# Reading a minibinder interface on an ABM domain

The target is a bacterial ABM domain-containing protein: MIVVYAKSIVPEKNIDKYLEIAKKLAEETRKEKGNIFYEMVQDKNNRSVLAFIEKWENMEVLDKHMKTPHFTTFVPQLNELREGESELVIHEVLF

The starting design is a minibinder of 63 residues: MSPREALLMLFIAFLSSVKNPEEYRRLRRRMKEFRRKYSGDPEIYRFADEFLKLVERLRREAQ

Predicted structure:
């Protein structure tokens, strides 16, 4: 059982478009076998700080997710809208 | 940053470089170097190899 936190900094002008694309990605991702949840979250104190919080059954399911057409289609579009690189951390669920 | 996290971050950057020839060549080289560096770790090597092949296929399809 793993949790992924993937944070991005998104300029104010791009937030609405970023969320539009992220919603399409999330809708397809939640259909994947082994996805437990897939959420877009925003820092309550800084609207430009957006993150995916994800829970997956295991690393093999996560690897499969990154090869899906919806990942390879939408992630490049999200990357065009953010500043710099995303932060991505994979957590093992302990309890 | 673990090797697995580093690989995923490199893949995400590589995937996004398809429209920029200079970035594509640079990130393809970095992905090949990553694969070679982890040739003693079959799981990391396999994922790096799969990601490299996937992005190369997507670039061919985009041309």
């Amino acid at each position: 059982m793993i949790v992924v936190y993937a944070k991005s900094i998104v300029p104010e002008k791009n937030i609405d478009k970023y969320l539009e694309i992220a919603k399409k990605l999330a809708e397809e991702t939640r259909k994947e076998k082994g996805n437990i949840f897939y959420e877009m979250v925003q820092d309550k104190n800084n609207r430009s700080v957006l993150a995916f919080i994800e829970k997956w059954e295991n690393m093999e399911v996560l690897d499969k997710h990154m090869k899906t057409p919806h990942f390879t289609t939408f992630v490049p579009q999200l990357n065009e809208l953010r500043e710099g690189e995303s932060e991505l951390v994979i957590h093992e669920v302990l309890f | 940053m673990s090797p697995r996290e580093a690989l995923l971050m490199l893949f995400i950057a590589f995937l996004s470089s398809v429209k920029n020839p200079e970035e594509y060549r640079r990130l393809r080289r970095r992905m090949k170097e990553f694969r070679r560096k982890y040739s003693g770790d079959p799981e990391i090597y396999r994922f790096a190899d799969e990601f490299l092949k996937l992005v190369e296929r997507l670039r061919r399809e985009a041309q």

The site is mostly helical. It mixes nonpolar target residues such as Met59, Met66 and Phe71 with charged Asp63 and Lys67 and polar Asn79, while a strand contributes Leu88 and Ile90. The binder meets this surface with its first and third helices.

All structures and binding effects here come from computation, not from measurement. Each variant makes one edit to the best binder so far, called the reference.

## Helix 1 and the target's strand

What happens if we change glutamate 5 to valine, early in the binder's first helix?

Prediction: The variant ranks worse. Glutamate rests against the target's Ile90 and hydrogen-bonds to its backbone. Valine cannot make that bond, which may matter, but the variant has no reliable modelled pose in which to check.

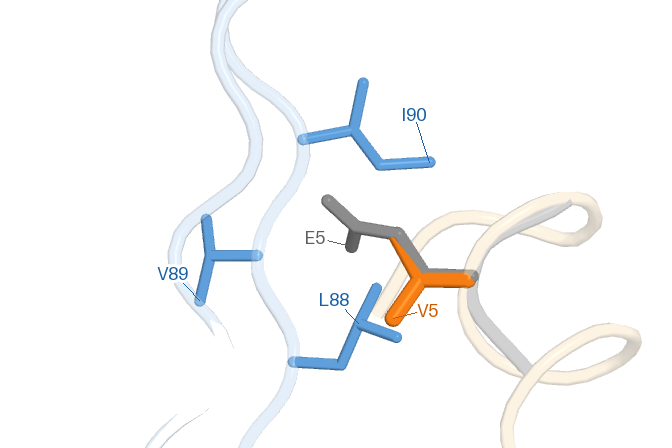
Glutamate 5 to valine is overlaid on the reference pose, with the old side chain gray, the new one orange, and target Leu88, Val89 and Ile90 blue. The close-ups each come from a single predicted structure, whose polar contacts are dashed; the discussion ignores those that don't recur across predictions.

One turn along, what comes of changing leucine 8 to tyrosine?

Prediction: A large gain, and this variant becomes the reference. Leucine touches only the target's Met66. Tyrosine also reaches Met59, Leu62 and Ile90, and hydrogen-bonds to Asp63. A ring tipped with a hydroxyl seems well matched to a nonpolar patch with an acid beside it.

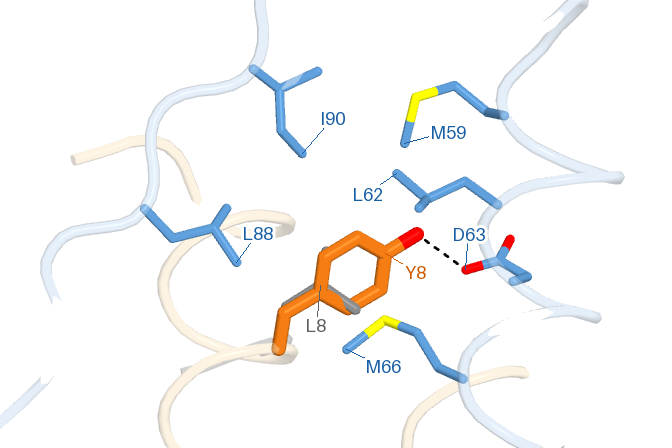
Leucine 8 to tyrosine is shown among target Met59, Leu62, Asp63, Met66 and Ile90.

How does glutamate 5 to leucine fare?

Prediction: It is expected to reduce affinity. Leucine keeps the reference's contacts with target Leu88 and Ile90 but loses the hydrogen bond to the Ile90 backbone. Together with valine, this suggests that nonpolar contact cannot replace that bond.

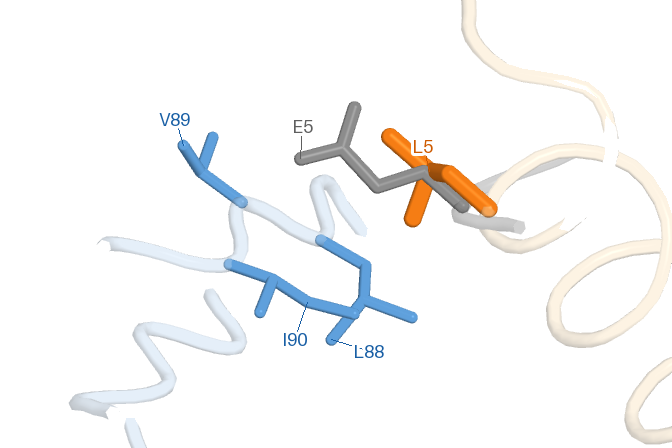
Glutamate 5 to leucine appears beside target Leu88, Val89 and Ile90.

## The helical face

What about leucine 58 to glutamate, near the end of helix 3?

Prediction: A loss. Leucine lies against the target's Thr72, whereas glutamate hardly reaches it. The binder's Phe51 also loses contact with target Met66, so leucine may help seat this helix.

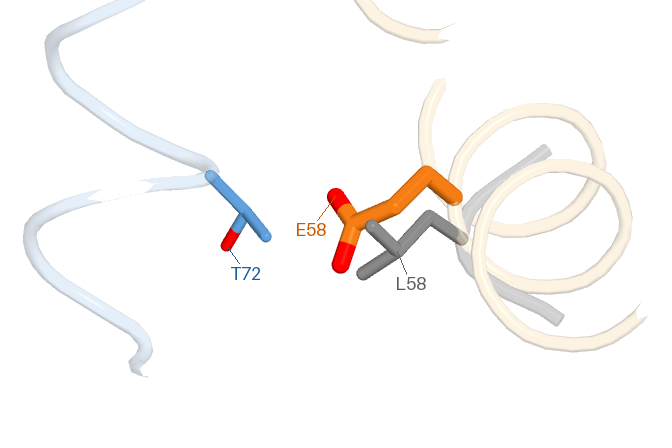
Leucine 58 to glutamate is drawn with target Thr72.

Back on helix 1, what follows from changing tyrosine 8 to histidine?

Prediction: This ranks far worse. Of the tyrosine's target contacts, only Met66 remains, and the hydrogen bond to Asp63 is gone. The smaller, more polar ring apparently cannot span the patch.

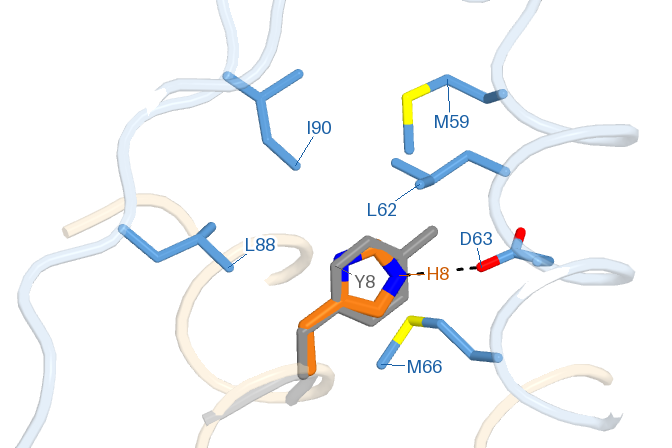
Tyrosine 8 to histidine is shown with target Met59, Leu62, Asp63, Met66 and Ile90.

## Helix 3 and the target's Lys67

Suppose we reverse a charge, changing glutamate 50 to lysine. Which way does the ranking move?

Prediction: The variant ranks far worse. A salt bridge with the target's Lys67 gives way to two neighbouring positive charges, which probably repel. The binder's Ile12 and Phe51 also lose their contacts with target Met66.

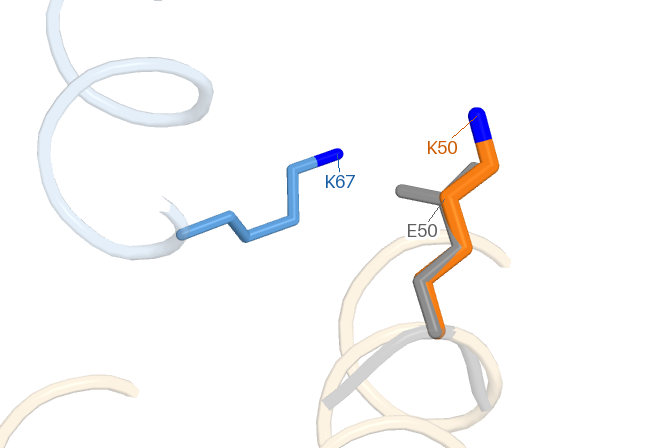
Glutamate 50 to lysine appears next to target Lys67.

And what of a neutral replacement, glutamate 50 to asparagine?

Prediction: A loss, though a smaller one. Asparagine only grazes the target's Lys67 and forms no salt bridge. The order here, negative above neutral above positive, fits an electrostatic explanation.

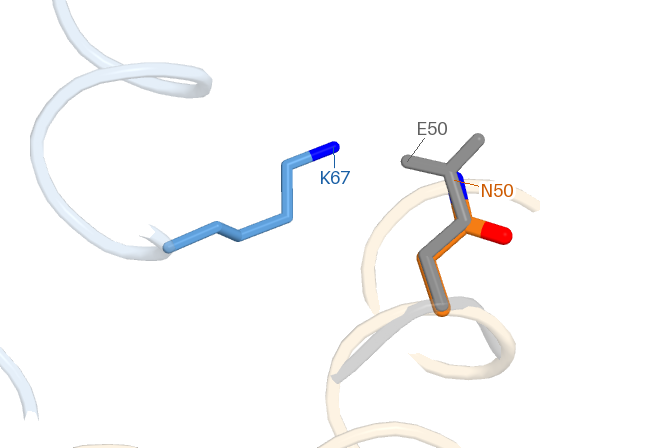
Glutamate 50 to asparagine is drawn with target Lys67.

## Around the target's Asn79 and Asp63

What does removing a side chain from helix 1 do, as in serine 16 to glycine?

Prediction: Essentially no change, and the reference keeps serine. Glycine gives up a hydrogen bond to the target's Asn79 and most contact with it and Pro76. However, the backbone of binder Ile12 now bonds to that asparagine, and binder Leu15 meets target Val75, which may compensate.

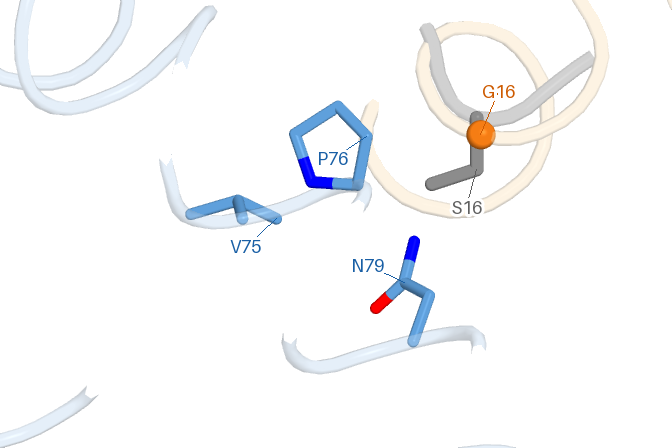
Serine 16 to glycine is shown near target Val75, Pro76 and Asn79.

On helix 3, how does phenylalanine 47 to glutamine compare?

Prediction: It ranks better and is carried forward. Both side chains lie against the target's Asp63, so the contacts do not explain the gain. A polar amide may simply be a more suitable neighbour for a carboxylate than a nonpolar ring is.

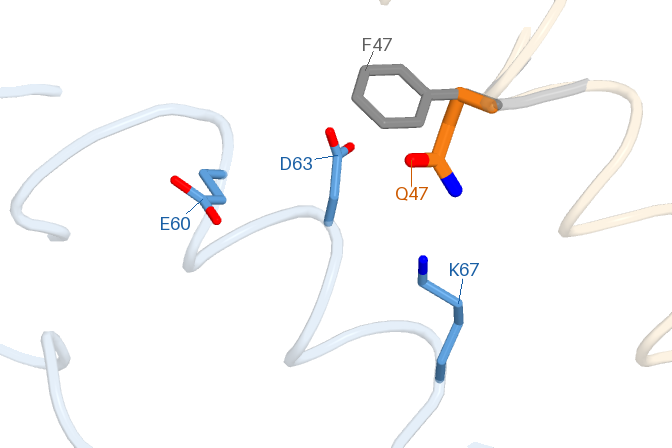
Phenylalanine 47 to glutamine appears with target Glu60, Asp63 and Lys67.

What should we expect from arginine 4 to lysine, at the start of helix 1?

Prediction: The edit is expected to reduce affinity. Either residue touches the target's Met59 and forms a salt bridge with Asp63, leaving no obvious cause. Arginine's broad, flat charged group might serve both contacts better.

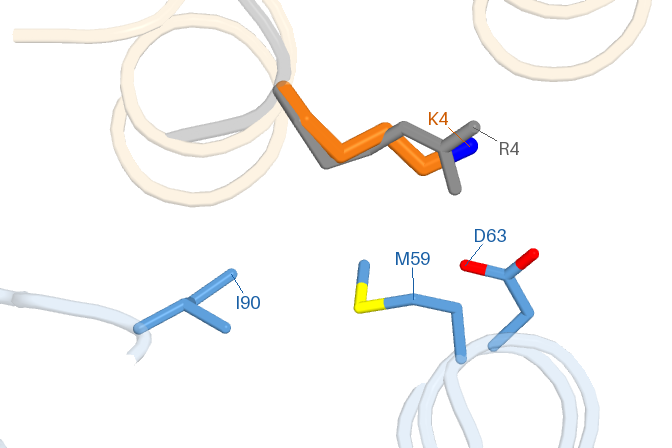
Arginine 4 to lysine is drawn with target Met59, Asp63 and Ile90.

## The middle and far end of helix 1

What is the effect of adding a hydroxyl, changing phenylalanine 11 to tyrosine?

Prediction: A gain, giving a new reference. The ring keeps its contacts with the target's Met66 and Phe71, and a hydrogen bond to the Met66 backbone appears. The benefit probably comes from adding a bond without sacrificing packing.

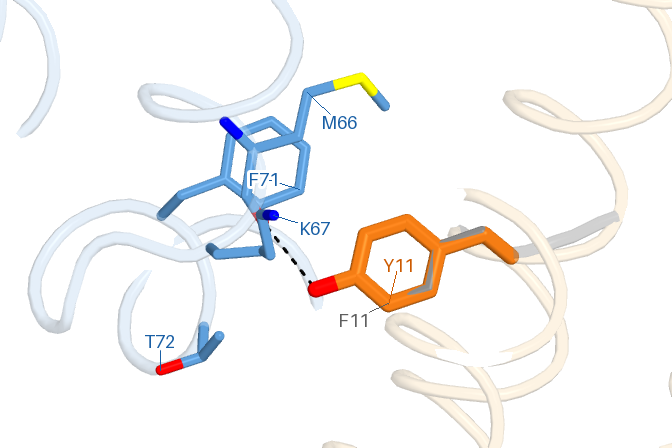
Phenylalanine 11 to tyrosine is shown with target Met66, Lys67, Phe71 and Thr72.

Farther along, where does serine 16 to tyrosine rank?

Prediction: Worse than the reference. Tyrosine still touches the target's Pro76 and Asn79 and also reaches Glu80, but its hydrogen bond goes to Glu80 instead of Asn79. Since glycine is tolerated, bulk may be the difficulty, more than the loss of serine's bond. Extra contacts need not mean a better rank.

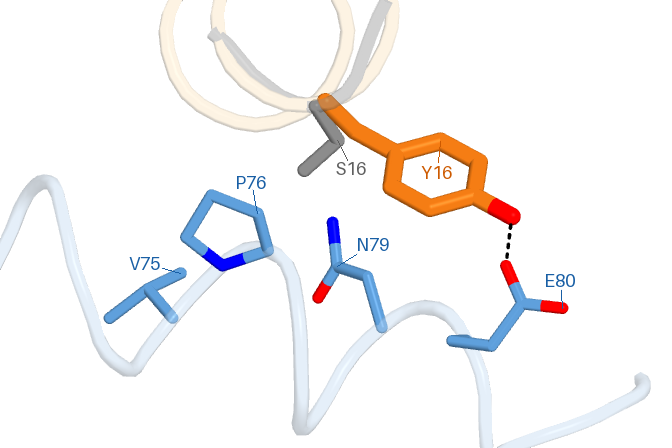
Serine 16 to tyrosine appears beside target Pro76, Asn79 and Glu80.

## Helix 2

How does the design respond to glutamate 23 to lysine?

Prediction: It ranks about the same, and the edit is not kept. Neither residue makes a lasting contact with the target. Compare binder position 50, where the same reversal faces a charged partner and brings a large predicted loss.

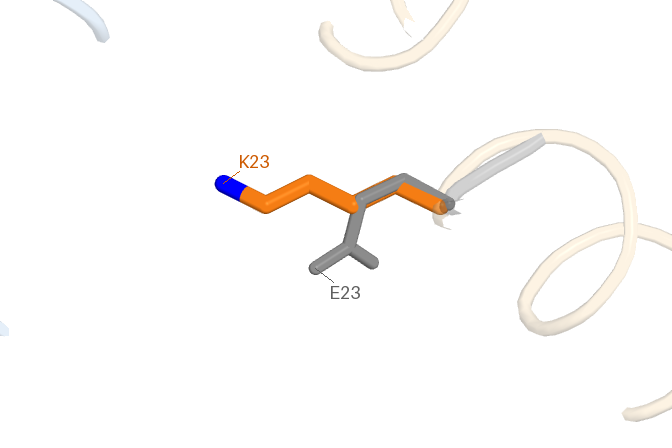
Glutamate 23 to lysine is shown with no target residue near enough to draw.

## Helix 1 across the target's Leu88 and Met66

What results from changing methionine 9 to leucine?

Prediction: No appreciable difference, so methionine stays. Both side chains rest on the target's Leu88, which seems to accept either nonpolar shape.

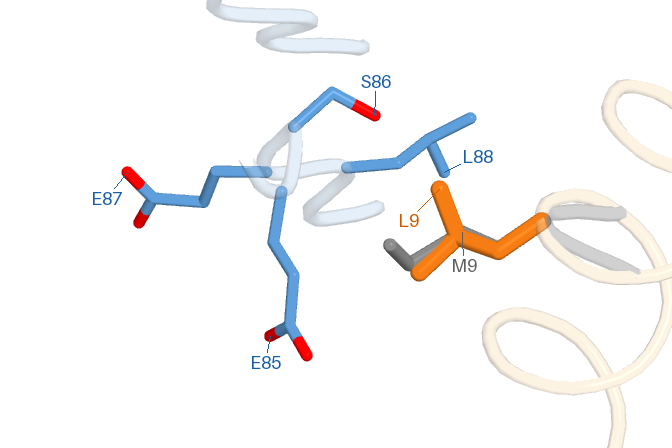
Methionine 9 to leucine is drawn with target Glu85, Ser86, Glu87 and Leu88.

Next door, how does tyrosine 8 to asparagine fare?

Prediction: A large loss. In the reference, tyrosine touches the target's Met59, Leu62, Met66, Leu88 and Ile90 and bonds to Asp63. The variant cannot be placed reliably, so its contacts are unknown, but asparagine is probably too short and polar to cover that surface.

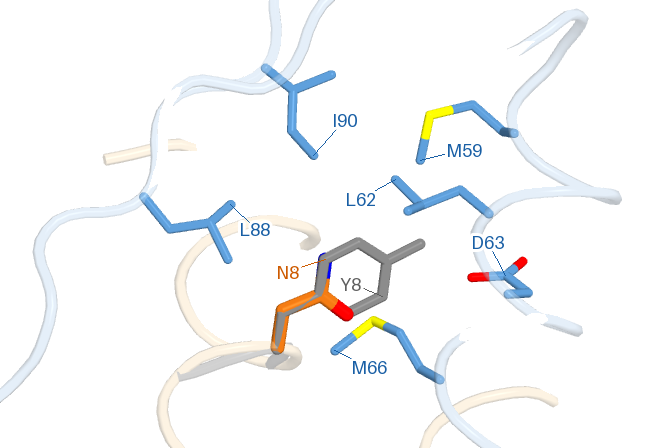
Tyrosine 8 to asparagine is overlaid on the reference pose among target Met59, Leu62, Asp63, Met66, Leu88 and Ile90.

What happens when we change tyrosine 11 to lysine?

Prediction: Affinity is expected to fall sharply. Lysine still touches the target's Met66 and gains a salt bridge with Asp63, but loses the Phe71 contact and the backbone hydrogen bond. Binder Arg4 and Tyr8 both part from target Met59, and Tyr8 loses its bond to target Asp63, although binder Met9 picks up target Ser86. The new salt bridge may compete for an acid that is already well engaged.

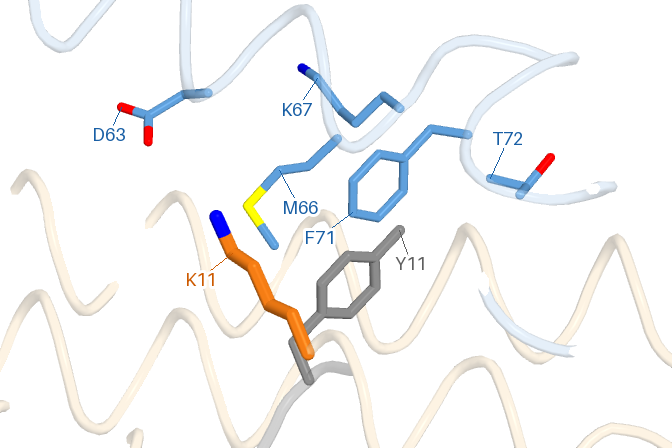
Tyrosine 11 to lysine is shown with target Asp63, Met66, Lys67, Phe71 and Thr72.

## The whole interface

The best design carries three edits: leucine 8 to tyrosine, phenylalanine 47 to glutamine, and phenylalanine 11 to tyrosine. It ranks far better than the start, and its interface is predicted with confidence.

Its sequence is: MSPREALYMLYIAFLSSVKNPEEYRRLRRRMKEFRRKYSGDPEIYRQADEFLKLVERLRREAQ

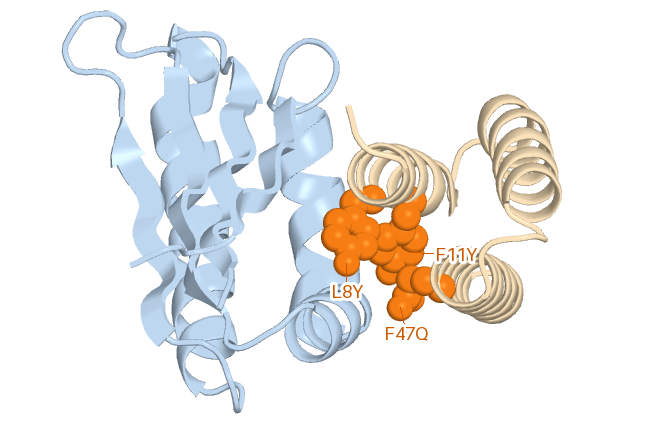
The final complex has the target in pale blue and the binder in pale orange, with side chains that differ from the start as orange spheres.

So what does this target want from a binder? On helix 1, the predictions favor tyrosines at positions 8 and 11, whose rings cover the nonpolar surface around target Met66 while their hydroxyls find hydrogen-bond partners. They also favor arginine at 4, paired with target Asp63, and glutamate at 5, bonded to the target's strand. On helix 3, they favor glutamine over phenylalanine at 47, an acid at 50 facing target Lys67, and leucine at 58 against target Thr72.

Binder position 9 tolerates methionine or leucine, position 16 serine or glycine, and position 23 either charge. The predictions argue against smaller side chains at 8, nonpolar ones at 5, a bulky ring at 16, an acid at 58, and lysine at 4 or, especially, at 11 or 50.